Client: My target is a CdiI immunity protein domain-containing protein from Streptomyces, possibly just one domain of it: MHDPAAEHGETVFDFGVTALGASFHGDWVLDAQDELDHVRTYLGTEGDPAGLVLLIEDLLRLRDSGLDDDELAVLWHATDPPLGGAPVIRGAARTWLDRLLAVVVPSARARGASEASCTTYVPCAGDGTTTSADIDADAGTAGHRRLMPEVVELIALLDPRAEGHEPVDAVRGALVRCAETVCPELAFRFLLHAANGFWSRLTPETFGRLERVSAAFGHGPHVVDAVRYLVD

My starting design is an 86-residue minibinder: GSLSEEQLEEVLAILREMEVYLQGNPRALELLEEALEDVRANSGDKEAVVDVIKDFFHALFDVGADMTPSEFKHYAARLLPAIFTN

Backbone model:
């Protein structure tokens, strides 16, 4: 018997809002009437509500955050949706988050997710009293705060080889704000996408640090494989 | 772990799709054929297959293949599940 985190961790390469943003790769407009039609199709690939609950939690954390509209847009764009396409959200980021929730929550409920799982989340930006043993034992968010300093250090190690959708300094700033004030685990997933978008150089040492942080967040071994090809 | 026959054929098919981006670059096309051969030769070791793909992507980037970081990301996201998901 698998708990939802273990099932998603074992073979999962991405999940939540970062996976959604990445799903808007190039050809989505050929198969969808608009951006929300694409989202509905994307949601239809999930048979288990647990994946949709992870997406809802990401969306609620971002919507409820103190991040400004530009910071939210920078994070969304780090997942590499087409600029100029439907989900260009600068100036309207919270409206976009609300539109996503309006589609995702009913879909999750129709698949058996509880009302509570669609309206609540455990805040990640906490007081930091969690021990390292608690972090290792906790698949939830309470232990994520202890990993925040390492996530911030890893963000600083972004080493762009190519231009991204946003200037790298704006991406680093939004990632740090996300790690410090929203959720270090979510910032970590955005960081992996940003590294891809910049074709960032990774040393084997830096990749090892990413592996250890990902494992400590309770990810399976394949979440960081998304950036393995960047290692020199 | 070994790639199953089905996993191998899927990996090779995904790599062949990349050919459309390589048409103007004879060296990139040679690199693709080498990668296809190397995947077959290493199909008994999934980690070796991942290393073949990494080396191929770096080689394509170095020769200026007409692929953006977004396109490399897309193919990595398709290839890795094909290798590890049964």
């Amino acid at each position: 018997m698998h708990d939802p985190a273990a099932e998603h961790g074992e073979t999962v390469f991405d999940f939540g809002v970062t996976a959604l943003g990445a799903s808007f790769h190039g050809d989505w407009v050929l198969d969808a009437q608009d951006e929300l039609d694409h989202v509905r199709t994307y949601l239809g690939t999930e048979g288990d509500p647990a994946g949709l609950v992870l997406l809802i939690e990401d969306l609620l954390r971002l919507r409820d955050s103190g991040l400004d509209d530009d910071e939210l847009a920078v994070l969304w764009h780090a997942t590499d949706p087409p600029l100029g396409g439907a989900p260009v959200i600068r100036g309207a980021a919270r409206t976009w988050l609300d539109r996503l929730l309006a589609v995702v929550v009913p879909s999750a409920r129709a698949r058996g997710a509880s009302e509570a799982s669609c309206t609540t989340y455990v805040p990640c930006a906490g007081d930091g009293t969690t021990t390292s043993a608690d972090i290792d034992a906790d698949a939830g968010t309470a232990g994520h705060r202890r990993l925040m300093p390492e996530v911030v250090e890893l963000i600083a190690l972004l080493d762009p080889r190519a231009e991204g959708h946003e200037p790298v300094d704006a991406v680093r700033g939004a990632l740090v704000r996300c790690a410090e004030t929203v959720c270090p685990e979510l910032a970590f997933r955005f960081l992996l996408h940003a590294a891809n978008g910049f074709w960032s150089r990774l040393t084997p040492e830096t990749f090892g640090r990413l592996e250890r942080v990902s494992a400590a967040f309770g990810h399976g071994p394949h979440v960081v494989d998304a950036v393995r090809y960047l290692v020199d | 772990g070994s790639l199953s026959e089905e996993q191998l054929e899927e990996v090779l098919a995904i790599l062949r799709e990349m050919e459309v981006y390589l048409q103007g670059n004879p060296r990139a096309l040679e690199l693709l054929e080498e990668a296809l051969e190397d995947v077959r030769a290493n199909s008994g070791d999934k980690e070796a297959v991942v290393d073949v793909i990494k080396d191929f992507f770096h080689a394509l980037f170095d020769v200026g293949a007409d692929m953006t970081p977004s396109e490399f990301k897309h193919y990595a996201a398709r290839l890795l599940p094909a290798i590890f998901t049964n």

How does it sit on the target?

Consultant: Every structure and binding outcome here is computed, and none is measured. The binder uses its third and fourth helices. Its Lys54, Phe57, Phe72 and Ala76 gather around target Tyr229, while Phe61, Pro69 and Phe72 meet target Trp199. Binder Lys73 hydrogen-bonds to target His193 and the Thr79 backbone. Farther along helix 4, the binder reaches target Phe13 and His222.

Client: What does replacing binder His58 with Gln do?

Consultant: His58, in helix 3, hydrogen-bonds to the target's Tyr229 backbone and rests against its Asp232. Predicted binding is reduced. Gln bonds to Asp232 instead, and binder Phe72 loses Tyr229, which may outweigh a new bond from binder Lys54 to the target's Val231 backbone.

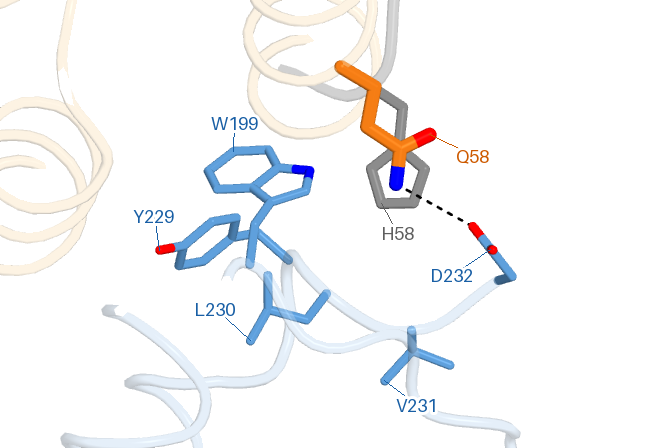
His58 to Gln near target Tyr229 and Asp232, with the old side chain gray, the new one orange and target residues blue. These views use one predicted model apiece and draw its polar contacts as dashes; the text follows the consensus of the predictions, so the two can differ.

Client: And Phe57 to Met?

Consultant: Phe57, also in helix 3, lies against target Tyr229. Predicted affinity is lower. Met keeps that contact, but a flexible chain probably fits the tyrosine less well than a ring does.

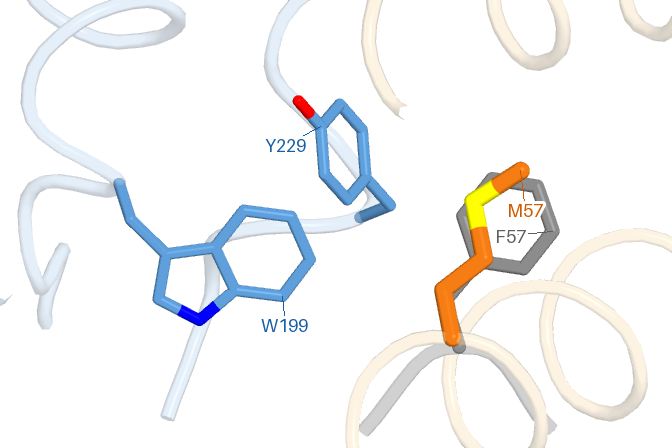
Phe57 to Met beside target Trp199 and Tyr229.

Client: What about Glu47 to Arg, Phe72 to Trp and Ala76 to Gly?

Consultant: Glu47 grazes target Arg228, Phe72 spans target Trp199 and Tyr229, and Ala76 touches that tyrosine. Predicted binding is greatly reduced, and the variant has no reliable placement. Glycine may loosen helix 4, but the three effects cannot be separated.

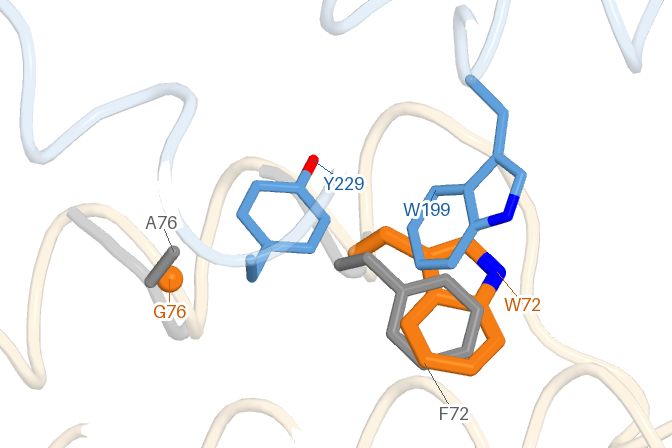
Phe72 to Trp and Ala76 to Gly, overlaid on the earlier pose by target Trp199 and Tyr229.

Client: Ala76 to Glu with Phe84 to Leu?

Consultant: These helix 4 residues touch target Tyr229 and His222, respectively. Predicted affinity is far lower, with no trustworthy pose to inspect. A negative charge near target Asp225 could be responsible, as could the missing ring at 84.

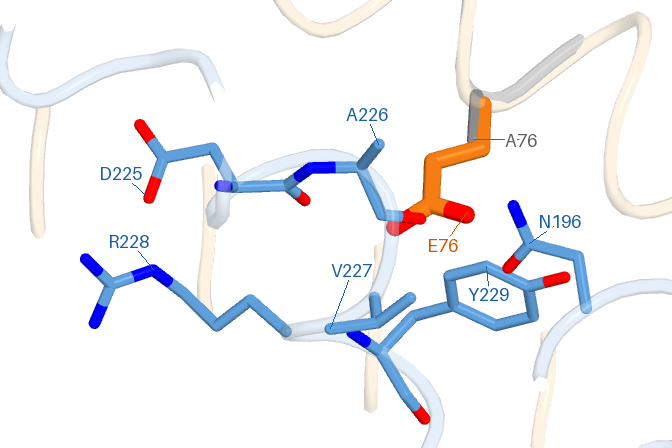
Ala76 to Glu, overlaid on the earlier pose near target Asp225 and Tyr229.

Client: How do His58 to Gln, Glu71 to Asp and Phe84 to Tyr fare together?

Consultant: His58 bonds to the target's Tyr229 backbone, Glu71 in helix 4 has no stable partner, and Phe84 meets target His222. Predicted binding is improved, making this variant the running best. Gln58 bonds to the target backbone at Tyr229 and Val231, binder Lys54 also bonds to Val231, Asp71 bonds to target His25, and Tyr84 keeps His222. Since Gln58 alone is unfavorable, the gain plausibly comes from the other replacements or the combination.

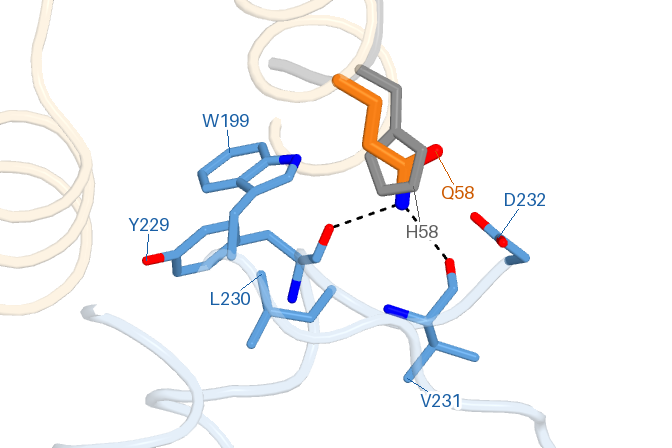
His58 to Gln beside target Tyr229 and Val231.

Client: What happens with Phe61 to Val, Phe72 to Val and Tyr84 to Asn?

Consultant: Between them, those rings cover target Ala162, Trp199, Tyr229 and His222. Predicted binding is sharply reduced, and the binder's position becomes uncertain. Stripping out so much aromatic surface probably leaves too little to pack with.

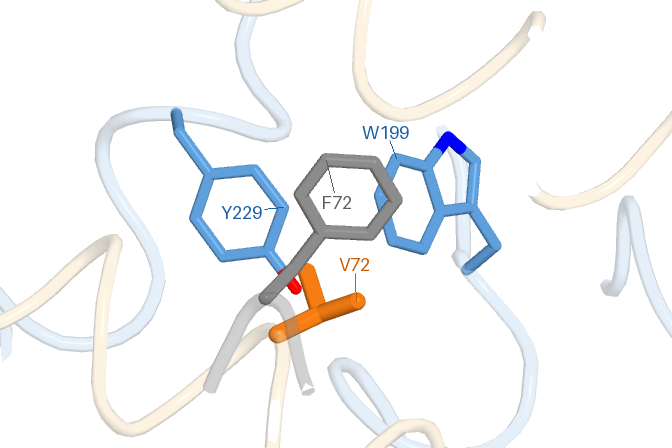
Phe72 to Val near target Trp199 and Tyr229.

Client: And Asp51 to Glu with Pro81 to Lys?

Consultant: Asp51, in helix 3, has no lasting target contact, while Pro81 leans on target Phe13. Predicted affinity is higher, and both replacements carry forward. Glu51 remains unengaged, Lys81 keeps Phe13, and binder Gln58 now touches and hydrogen-bonds to target Arg201. Removing proline may make helix 4 more regular, although neither replacement is tested alone.

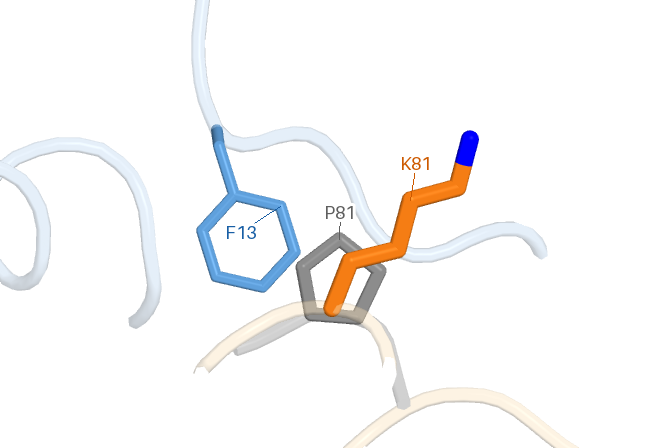
Pro81 to Lys beside target Phe13.

Client: What of Lys54 to Asn, Phe61 to Leu and Pro69 to Asn?

Consultant: Lys54 touches target Tyr229 and bonds to the Val231 backbone, Phe61 meets target Trp199, and Pro69 sits against target Ala162 and Gly197. The variant has much lower predicted affinity. Asn54 and Asn69 bond to the target backbone at Tyr229 and Gly197, respectively, and Leu61 keeps Trp199, but binder Gln58 loses target Arg201. The new bonds apparently cannot make up for the original packing.

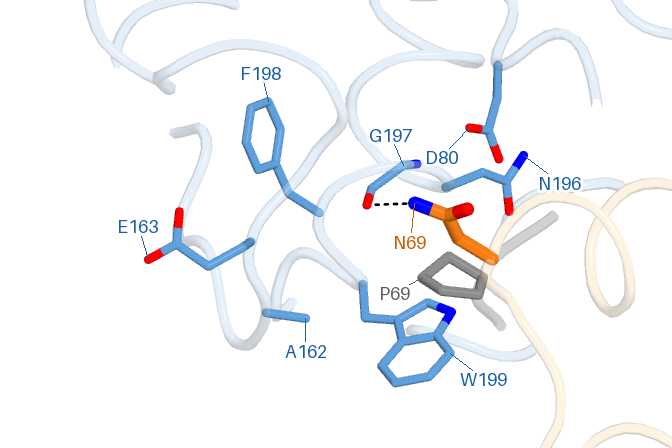
Pro69 to Asn among target Ala162, Gly197 and Trp199.

Client: Asp71 to Gln by itself?

Consultant: Asp71 hydrogen-bonds to target His25. Predicted binding is greatly reduced. Gln finds no steady partner, and binder Gln58 lets go of target Arg201. Since the original Glu also fails to hold His25, a short acidic side chain seems to suit that histidine.

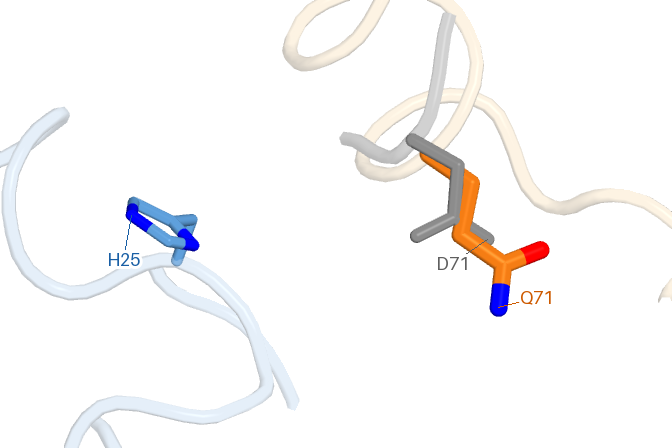
Asp71 to Gln beside target His25.

Client: How about Phe57 to Trp, Phe72 to Trp and Ala76 to Val?

Consultant: All three touch target Tyr229, and Phe72 also meets target Trp199. Predicted affinity ends up far lower. Both tryptophans keep their positions' partners and Val76 shifts to target Ala226, while binder Lys54 loses Tyr229 and Gln58 loses target Arg201. The added bulk may crowd the tyrosine.

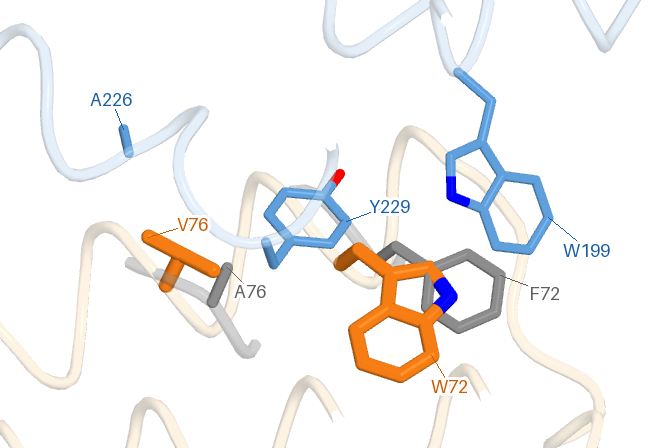
Phe72 to Trp and Ala76 to Val near target Trp199, Ala226 and Tyr229.

Client: And Gln58 to Trp, Phe61 to Val and Asp71 to Asn?

Consultant: Gln58 bonds to target Arg201 and the Tyr229 and Val231 backbone, Phe61 meets target Trp199, and Asp71 holds target His25. There is a large reduction in predicted binding. Trp58 keeps the Tyr229 bond and lies against target Arg161 and Leu230, Val61 still touches Trp199, and Asn71 loses His25. Asn is about the size of Asp, so charge may matter there, though the other replacements could share the blame.

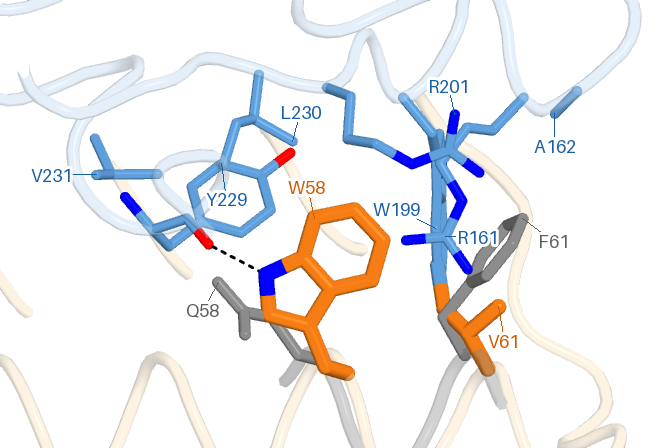
Gln58 to Trp and Phe61 to Val near target Arg161, Trp199 and Leu230.

Client: What does Ala76 to Val do alone?

Consultant: Ala76 rests on target Tyr229. Predicted binding is essentially unchanged, so the running best keeps Ala. Val adds contact with target Ala226, while binder Gln58 loses target Arg201. Those effects may cancel, or both may be minor.

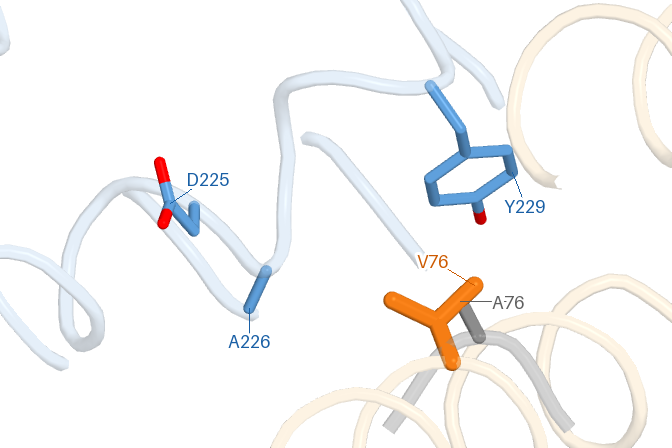
Ala76 to Val beside target Ala226 and Tyr229.

Client: Asp71 to Gly with Phe72 to Leu?

Consultant: Asp71 bonds to target His25, and Phe72 bridges target Trp199 and Tyr229. Predicted affinity is much lower, and no dependable pose emerges. The variant gives up a bonding side chain and a ring, and glycine may also weaken the helix.

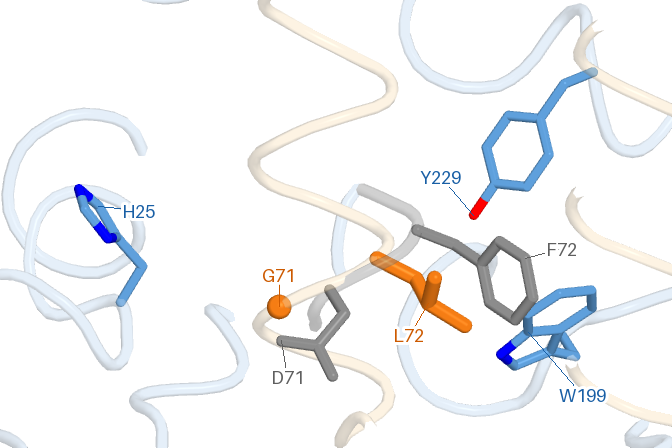
Asp71 to Gly and Phe72 to Leu near target His25, Trp199 and Tyr229.

Client: What about Ala76 to Trp?

Consultant: Ala76 offers target Tyr229 only a methyl group. Predicted binding is improved, and Trp76 joins the running best. It lies against target Ala226, Arg228 and Tyr229 and hydrogen-bonds to the Asp225 backbone, while binder Lys54 gains packing against target Val231. The indole probably suits this spot by pairing a broad surface with a hydrogen-bond donor.

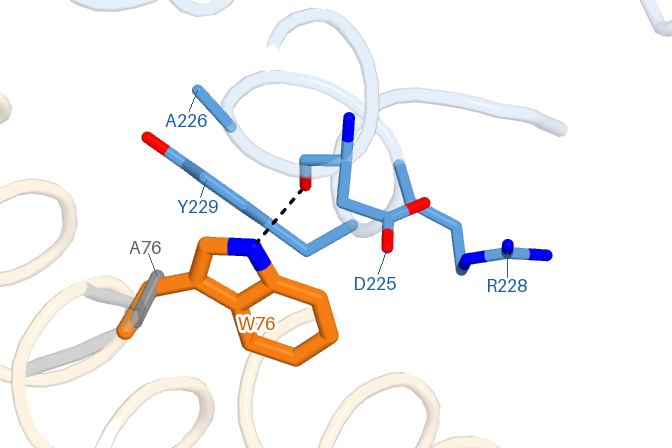
Ala76 to Trp among target Asp225, Ala226, Arg228 and Tyr229.

Client: And Gln58 to Arg with Lys73 to Arg?

Consultant: Gln58 bonds to the target's Tyr229 backbone. Lys73 bonds to target Thr79 and His193 and touches target Asn196. This pair lowers predicted affinity. Salt bridges form from Arg58 to target Asp232 and from binder Glu47 to target Arg228, but Arg58 drops the Tyr229 bond for one to target Val231, and Arg73 keeps only Asn196. Losing the lysine's bonds may cost more than the bridges return.

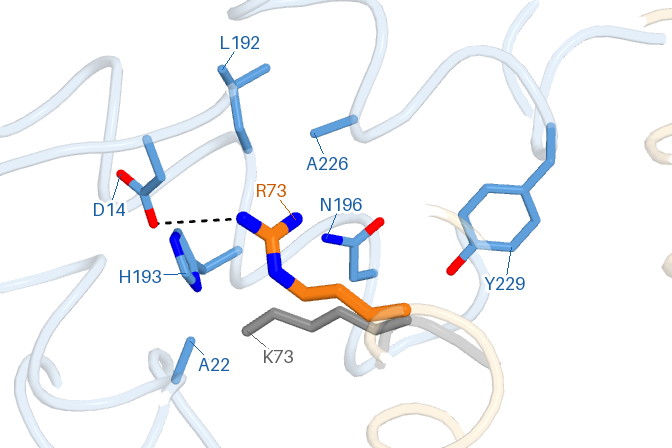
Lys73 to Arg near target His193 and Asn196.

Client: How do Phe61 to Ile, Pro69 to Tyr and Phe72 to Tyr fare?

Consultant: In the running best, Phe61 touches target Arg161 and Trp199, Pro69 target Gly197, and Phe72 target Trp199. Predicted binding is strongly reduced. Ile61 loses Arg161, Tyr69 trades Gly197 for target Ala162 and Trp199, and Tyr72 adds target Tyr229. Less coverage at 61 or excess bulk at 69 could explain it.

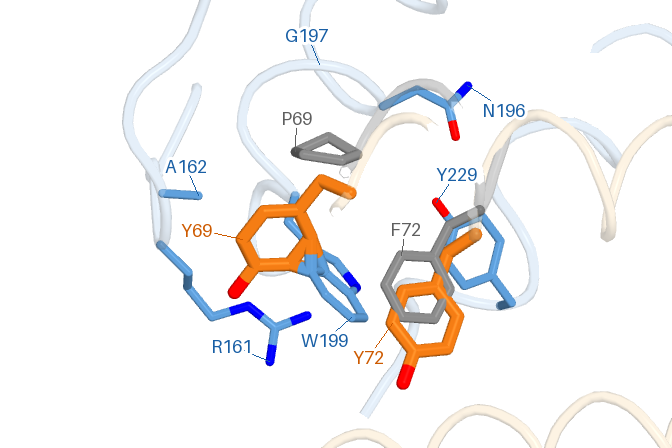
Pro69 to Tyr and Phe72 to Tyr near target Gly197, Trp199 and Tyr229.

Client: Phe72 to Tyr on its own?

Consultant: Phe72 lies against target Trp199. Predicted affinity is about the same, and Phe stays. Tyr touches both Trp199 and target Tyr229, so its hydroxyl seems tolerated. That points to positions 61 and 69 for the preceding loss.

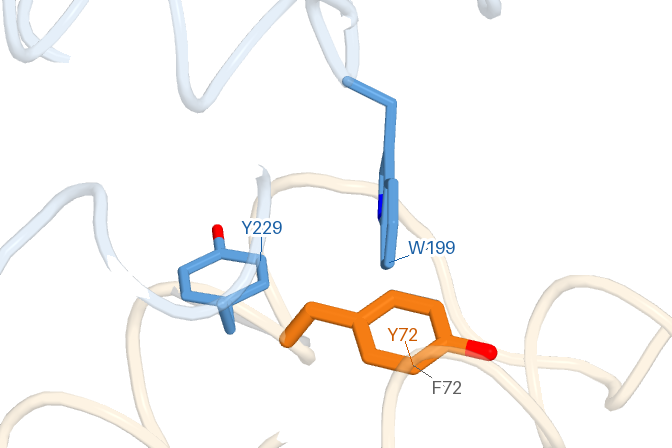
Phe72 to Tyr beside target Trp199 and Tyr229.

Client: What about Lys54 to Phe, Phe57 to Leu and Phe61 to Asn?

Consultant: Lys54 engages target Tyr229 and Val231, Phe57 meets the same tyrosine, and Phe61 covers target Arg161 and Trp199. Predicted affinity is far lower. Phe54 keeps only Tyr229, Leu57 makes no steady contact, and Asn61 keeps only Trp199. Helix 3 probably loses much of its grip.

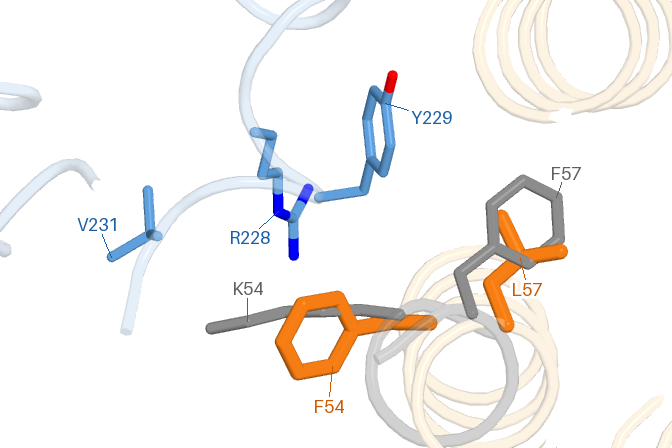
Lys54 to Phe and Phe57 to Leu near target Tyr229 and Val231.

Client: Which design comes out best overall?

Consultant: The one carrying Asp51 to Glu, His58 to Gln, Glu71 to Asp, Ala76 to Trp, Pro81 to Lys and Phe84 to Tyr. Its predicted binding is greatly improved over the start, and its interface is modelled with confidence. Its sequence is: GSLSEEQLEEVLAILREMEVYLQGNPRALELLEEALEDVRANSGDKEAVVEVIKDFFQALFDVGADMTPSDFKHYWARLLKAIYTN

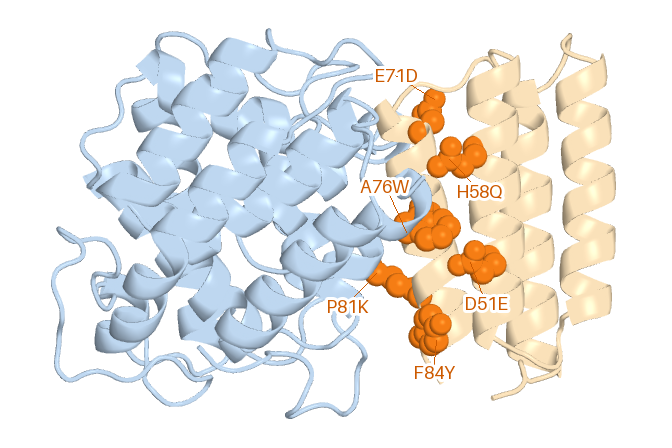
The whole final complex, with the target pale blue, the binder pale orange and side chains that differ from the start as orange spheres.

Client: So what does this target want from a binder?

Consultant: The predictions favor aromatic packing around target Trp199 and Tyr229, with Phe at binder positions 57 and 61, Phe or Tyr at 72, and Trp at 76. They also favor well-matched polar side chains: Asp71 for target His25, Lys73 for target His193 and Thr79, and Lys54 and Gln58 for the target backbone at Val231 and Tyr229. Binder Pro69 fits beside target Gly197, while Lys81 and Tyr84 cover target Phe13 and His222. The evidence is clearest at 57, 71, 72 and 76, since the other preferences rest on combined replacements.

The predictions argue against swapping interface rings for smaller side chains, putting Trp at both 57 and 72, or lengthening or neutralizing Asp71. Variants with Gly in helix 4 or Glu at 76 also fare poorly, though always alongside other changes. New hydrogen bonds and salt bridges seem a poor trade when they cost existing packing or the bonds made by Lys73.